The target is a peptidase M10 serralysin C-terminal domain-containing protein from Microvirga, possibly just one domain of it: MGRITPKSDGTAKGTSGADTIIGSSLSNVFAGMGGSDSLRGGGGVDLIDGGSGNDRIYGDSGNDALAGGLGRDTLYGGSGSDFFAFDVKPTNSTADTIADFSVKYDTIILDKSIFKVAATSEGIMSSGAFWRGSKAHDADDRIIYDKSAGVLYYDPDGTGAKAAIQFAKLSKNLALTYKDFLIF

The starting design is a 69-residue minibinder: MRKELEEAFDKYLKKAGNDESKKKLIRRIYNLAIYYYIVMKKKNGIKVEEDIKEIEKLLVYALEALLKD

Modelled complex:
């Protein structure tokens, strides 16, 4: 568990152990790999993959792309327009936290091979697939935001027999809509 | 630009050969770059084109670094 300084080209690759990687004002690409890592982009455009383990990821300033990966991760977009990618199969015990999601500036990306959600050809989620409530209200719901708990669920069949799966925690009472998601 | 990113991805994925852990990492980094490109292409802003060009260059450097071991 050491501090890793990015290479002059802006890249850094962690180890299988816990690492700390702190970027500069320049754009960076980080891969934490294994272990519970602390990854901070700094300024510029940063692409940060936590890897496995329970990671803490900070985009800081700039327009950043953050993926927690496997494990329970905590993500901070910081200032700018940031996006948070969910590209691993969710379980109730591994939900990530997006600590500072901004409905005005930020976007959640859901991997279409994992999240089966009705969307346009450009990845805009169907308004019928999104529901604000404690559970699905009809068979078309797929992404459910419980604003009182601050929780996002993926429900594979809406009001059907399959249980909803928590995949993220956000702030409570966000004005989240289907437009805050892209399915790719 | 998006086609250029896809061509880079295909090139580096082939260079990874049978190393599944490198392929997985390449795919994840590429996906982040594509997500960024798609979101930012839809936005108008003074720095959007500069940011996209920066990401394309950084992706190439990152993929080469990942292949070195």
């Amino acid at each position: 568990m050491g501090r890793i300084t990015p290479k002059s080209d802006g890249t850094a690759k962690g180890t299988s152990g816990a690492d700390t990687i702190i970027g500069s004002s320049l754009s960076n690409v980080f891969a934490g790999m294994g272990g519970s890592d602390s990854l901070r982009g700094g300024g510029g455009v940063d692409l940060i993959d936590g890897g496995s383990g329970n990671d803490r990821i900070y985009g800081d300033s700039g327009n950043d792309a953050l993926a927690g990966g496997l494990g329970r991760d905590t993500l901070y977009g910081g200032s700018g327009s940031d996006f948070f990618a969910f590209d691993v199969k969710p379980t109730n015990s591994t939900a990530d936290t997006i600590a500072d999601f901004s409905v005005k500036y930020d976007t959640i990306i859901l991997d279409k091979s994992i999240f089966k959600v009705a969307a346009t050809s450009e990845g805009i989620m169907s308004s019928g697939a999104f529901w604000r409530g404690s559970k699905a209200h009809d068979a078309d719901d797929r992404i459910i935001y419980d604003k009182s708990a601050g929780v996002l669920y993926y429900d594979p069949d809406g009001t059907g027999a399959k249980a909803a799966i928590q995949f993220a925690k956000l702030s409570k009472n966000l004005a989240l809509t289907y437009k805050d998601f892209l399915i790719f | 630009m998006r086609k250029e990113l896809e061509e880079a991805f295909d090139k580096y994925l082939k260079k990874a050969g049978n190393d599944e852990s490198k392929k997985k990492l390449i795919r994840r980094i590429y996906n982040l770059a594509i997500y960024y490109y798609i979101v930012m292409k839809k936005k108008n802003g003074i720095k959007v084109e500069e940011d996209i060009k920066e990401i394309e260059k950084l992706l190439v450097y990152a993929l080469e670094a990942l292949l070195k071991d």

The site spans the target's strands and adjoining loops. Binder helix 2 lays L32, Y35 and Y36 across a largely hydrophobic surface that includes target L47, F83 and F184, while helix 3 runs past target V45 and V29. Nothing here is measured in a lab: both the structures and the changes in binding come from a model. Each round starts from the current lead, the best design so far.

## Round 1: V39I, L58R, A65E

What happens when V39I, L58R and A65E enter the binder together?

Result: A predicted loss. L58 originally rests against target S27, N28 and V29, while the other two positions only graze the surface. Arginine may suit that spot poorly, but the variant cannot be placed reliably, so the cause stays open.

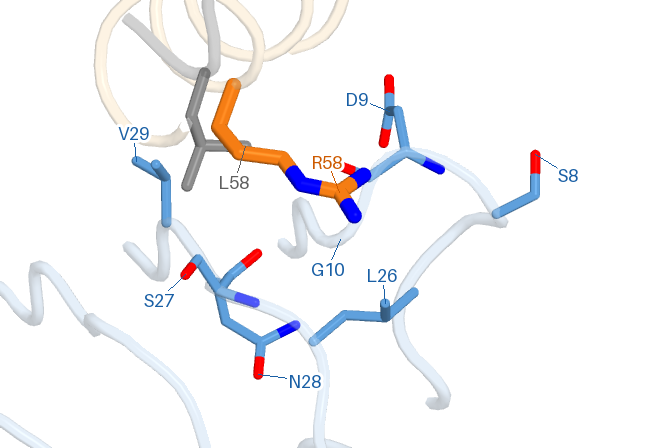
L58R near target S27, N28 and V29, with the old side chain gray, the new one orange and target residues blue. In every panel, a dashed line is a polar contact in that particular model; a bond that most other predictions lack is treated as absent in the text.

## Round 2: A33L, K43F

How do two hydrophobic replacements, A33L and K43F, fare?

Result: They are expected to hurt. A33 just reaches target L47, and K43 donates a hydrogen bond to target S81, which phenylalanine cannot do. No dependable structure shows which change matters.

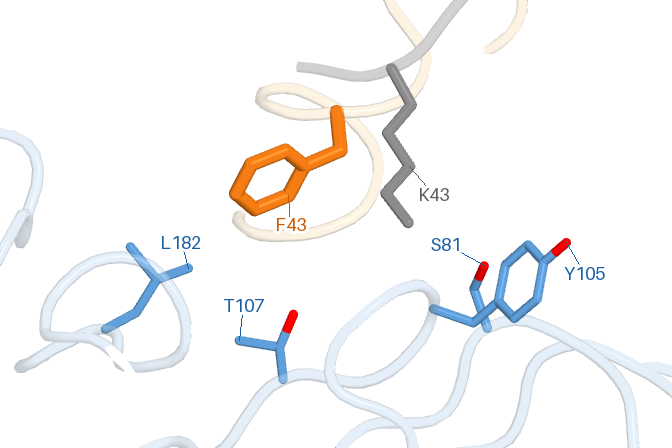
K43F beside target S81 and Y105.

## Round 3: Y35W

What does the larger ring of Y35W do?

Result: Predicted binding is about the same, and tyrosine stays. Tryptophan keeps target A85, I109 and F184 and adds F83, D87 and D111, while binder K43 loses its hydrogen bond. Touching more residues need not mean a better interface.

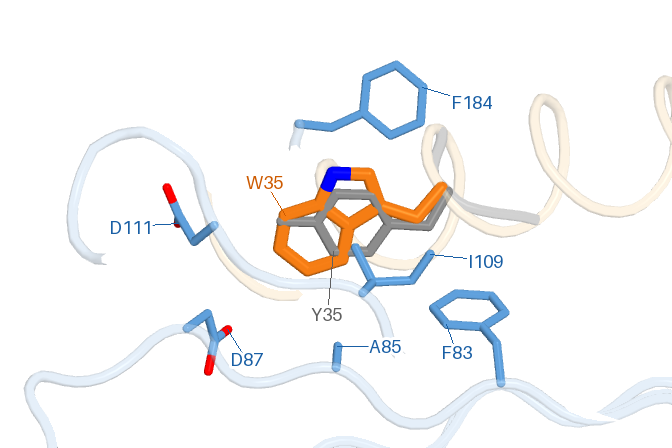
Y35W among target F83, I109 and F184.

## Round 4: Y61N

Does removing a ring with Y61N matter?

Result: Little change is predicted, so the current lead stands. Either side chain touches target D9, suggesting that the ring contributes little.

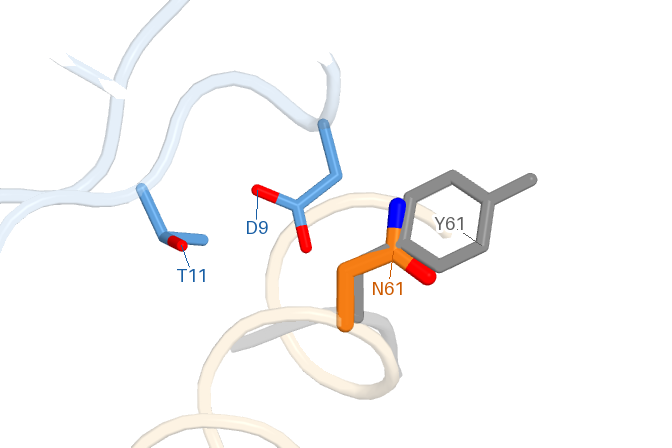
Y61N beside target D9 and T11.

## Round 5: L66F

What comes of L66F, near the end of helix 3?

Result: A predicted gain, and F66 is kept. Leucine lies against target K13, whereas phenylalanine also reaches T11, A12, V29 and A31. The broad, flat ring probably covers these strands more fully.

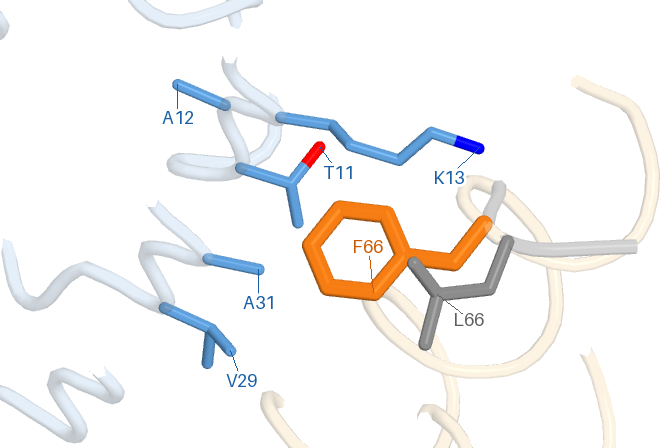
L66F with target T11, K13, V29 and A31.

## Round 6: R28P, L58D

How does the binder respond to R28P with L58D?

Result: It is predicted to bind far more weakly, with no reliable placement. In the current lead, R28 forms salt bridges with target D49 and D87, and L58 covers target S27 and V29. Proline removes the charge and tends to break helices, while aspartate brings charge to a partly nonpolar spot. Either could be responsible.

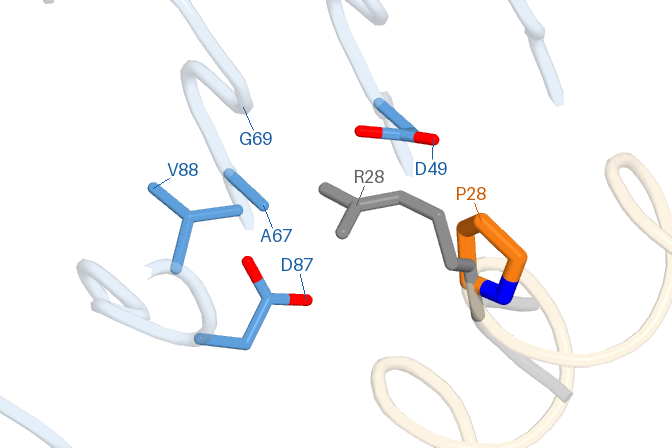
R28P near target D49 and D87.

## Round 7: Y36F

What is the effect of deleting a hydroxyl with Y36F?

Result: It is expected to help, and joins the current lead. Both rings contact target V45, N63 and F83, so contacts alone don't explain the difference. Phenylalanine may simply be easier to bury on this mostly nonpolar patch.

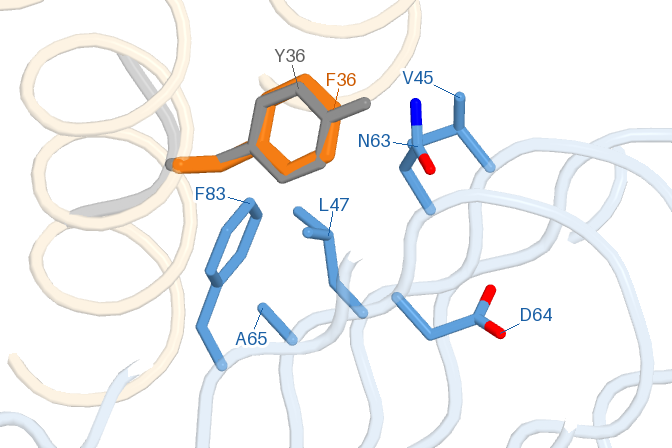
Y36F among target V45, N63 and F83.

## Round 8: R28Y, M40S, I55V

Where do R28Y, M40S and I55V take the design?

Result: To a large predicted loss, with the new contacts uncertain. Tyrosine cannot reproduce R28's salt bridges to target D49 and D87. The other replacements shorten side chains that cover target F83, V45 and L47, which may add to the cost.

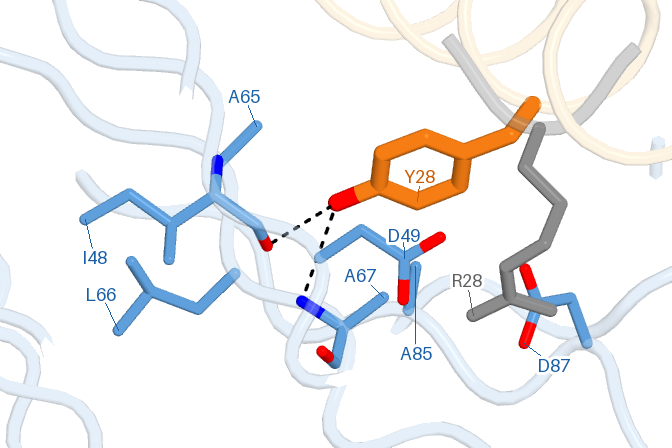
R28Y near target D49, A67 and D87.

## Round 9: L25T, L32R, F36Y

What about L25T, L32R and F36Y?

Result: Much weaker binding is predicted, and no trustworthy complex emerges. L32 normally nestles against target L47, I48, D49, A65 and A67, where a long, charged arginine may fit badly. The trio also shortens L25, which meets target K13 and M33, and undoes round 7.

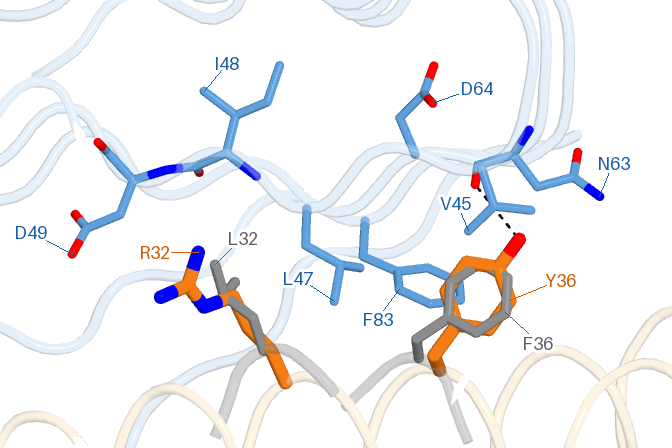
L32R and F36Y with target L47, D49 and F83.

## Round 10: M40L, K43R

Do the conservative replacements M40L and K43R make a difference?

Result: The pair is expected to hurt. R43 hydrogen-bonds to target S81, but L40 hardly reaches target F83, which methionine covers. Binder I55 also loses target V45 and L47, and binder D69 its salt bridge to target K13, plausibly outweighing the new bond.

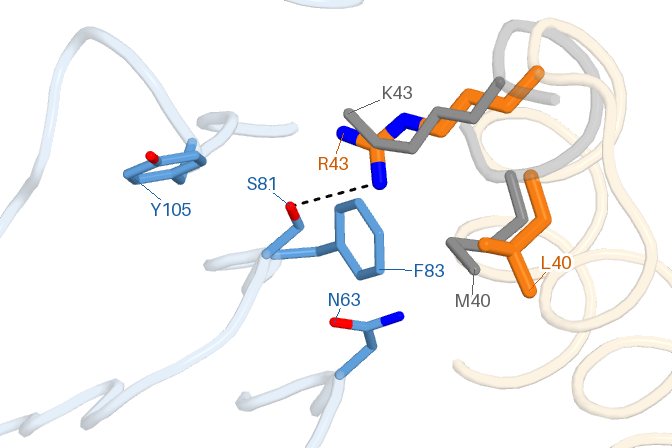
K43R and M40L near target S81 and F83.

## Round 11: R2E, I55M, A62L

How do R2E, I55M and A62L work together?

Result: The predicted loss is large. The original residues meet target F184, V45 and L47, and V29, respectively. Charge reversal or crowding under helix 3 could be at fault, but the modelled complex is too uncertain to say.

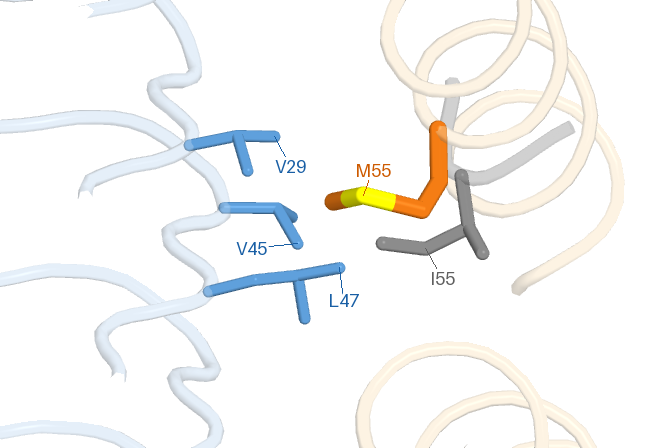
I55M beside target V29, V45 and L47.

## Round 12: D51A

What follows from trimming an aspartate with D51A?

Result: The variant is predicted to bind more weakly. D51 leans on target V45 and hydrogen-bonds to target N63, while alanine makes no lasting contact. This lone replacement suggests those interactions are useful.

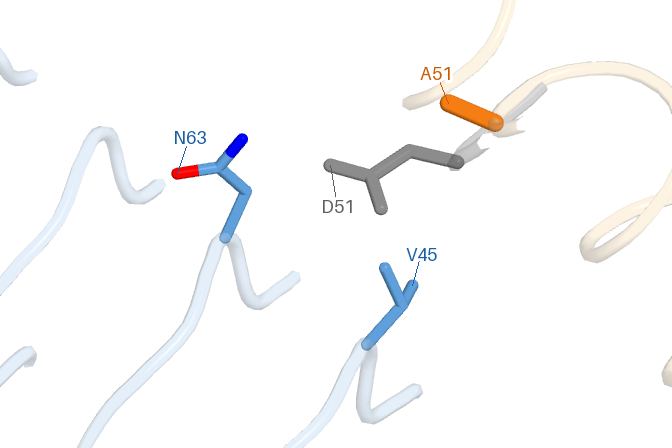
D51A near target V45 and N63.

## Round 13: L58I, A65S

What do L58I and A65S do for helix 3?

Result: They bring a predicted gain, and both carry forward. I58 retains target S27 and V29 and adds L47. The S65 hydroxyl hydrogen-bonds to target K7 and T11, where alanine only skims the surface. Binder D69 also switches its salt bridge from target K13 to K7. Either replacement could deserve the credit.

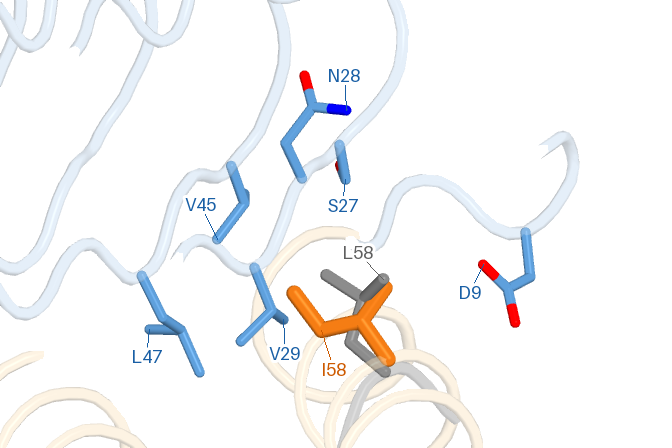
L58I with target S27, V29 and L47.

## Round 14: V39M, I58Y, S65R

How does the site take the larger side chains of V39M, I58Y and S65R?

Result: They are expected to hurt badly. Y58 has no stable contact, and R65 trades serine's hydrogen bonds for a salt bridge to target D9. M39 exchanges target I109 for L182. Binder D51 also loses its hydrogen bond, so the added bulk may unseat helix 3.

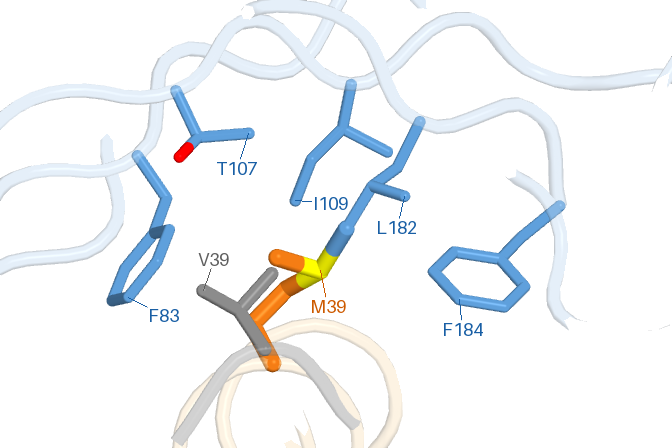
V39M among target F83, T107, I109 and L182.

## Round 15: N31K, V39A, I55T

What happens with N31K, V39A and I55T?

Result: This design is predicted to bind more tightly and becomes the current lead. N31 has no steady partner, but K31 forms a salt bridge with target D111. A39 keeps only target F83, and T55 retreats from target V45 and L47. Binder Y35 and F36 gain contacts, perhaps because smaller neighbors let helix 2 settle closer, though no replacement is tested alone.

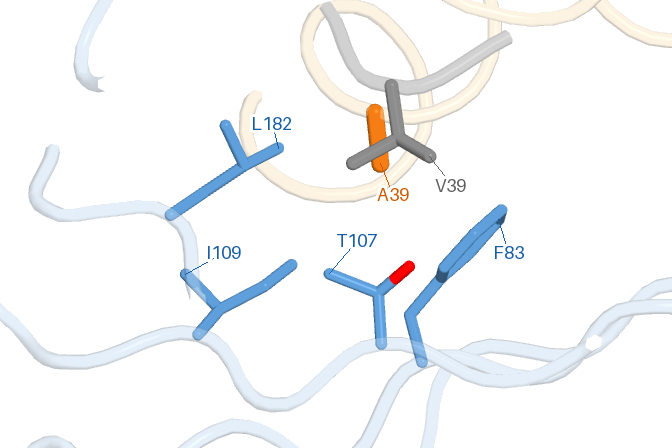
V39A beside target F83, T107 and I109.

## Round 16: K43I

How does K43I play out in the binder's loop?

Result: A loss is predicted. By now, lysine lies along target S81 and F83 and hydrogen-bonds to the backbone of target Y105. Isoleucine retains only F83, so reach and a polar tip both seem useful.

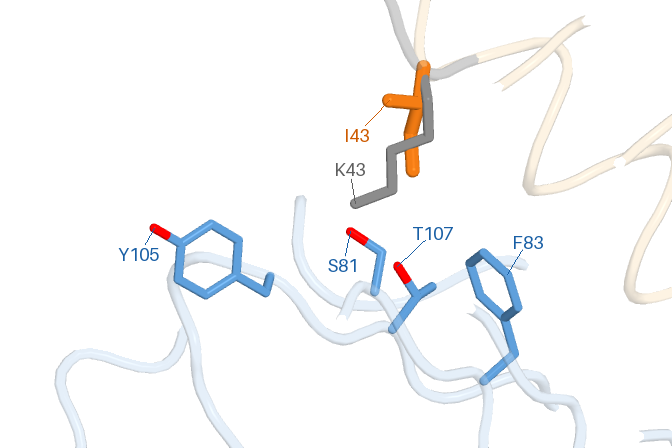
K43I near target S81, F83 and Y105.

## Round 17: F36Y, A39I

What does pairing F36Y with A39I do?

Result: Predicted binding weakens sharply. Y36 gains a hydrogen bond to the backbone of target N63 but loses D64 and A65. I39 adds target T107, I109 and L182, yet binder R2, Y35 and K42 all shed contacts. The hydroxyl is already disfavored in round 7, and extra bulk at 39 may prop the helix away.

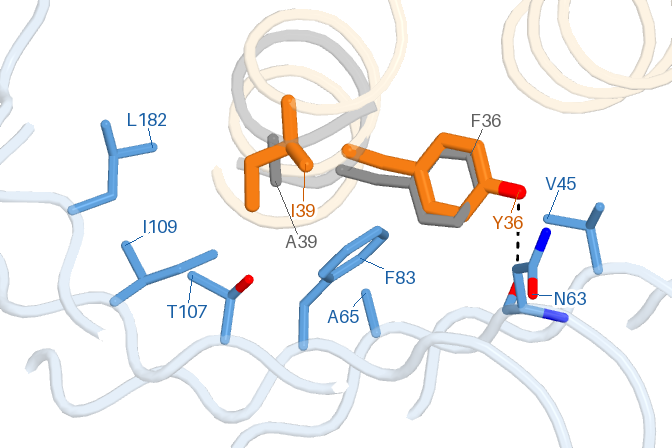
F36Y and A39I with target N63, F83 and I109.

## What this target wants

The best design comes from round 15. It carries N31K, Y36F, V39A, I55T, L58I, A65S and L66F, and is predicted to bind far more tightly than the start: MRKELEEAFDKYLKKAGNDESKKKLIRRIYKLAIYFYIAMKKKNGIKVEEDIKETEKILVYALESFLKD

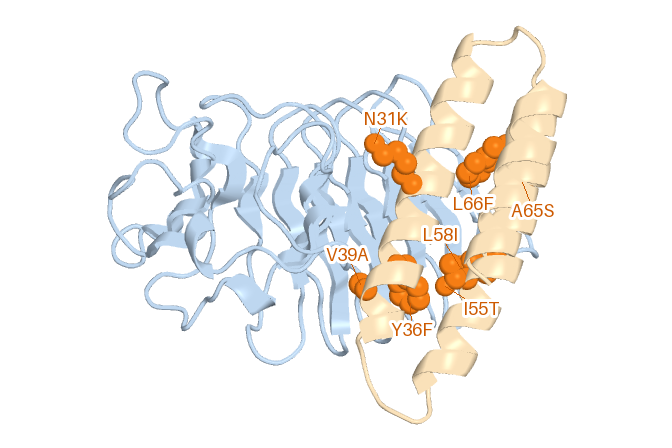
The final complex, with the target pale blue, the binder pale orange and side chains that differ from the start as orange spheres.

The predictions favor a hydrophobic binder face: leucine at 32 and phenylalanine at 36 over target L47, an aromatic ring at 35 against target I109 and F184, and isoleucine at 58 and phenylalanine at 66 around target V29. The two phenylalanines have the cleanest evidence.

Around that face, they favor positive side chains at 28 and 31 facing target D49, D87 and D111, and hydrogen bonds from binder K43, D51 and S65. Position 61 accepts tyrosine or asparagine.

They argue against tyrosine at 36 and against stripping the polar groups from 43 or 51. Losing R28, placing charge at 32 or 58, and adding bulk at 39 or 58 also accompany predicted losses, though only ever alongside other replacements.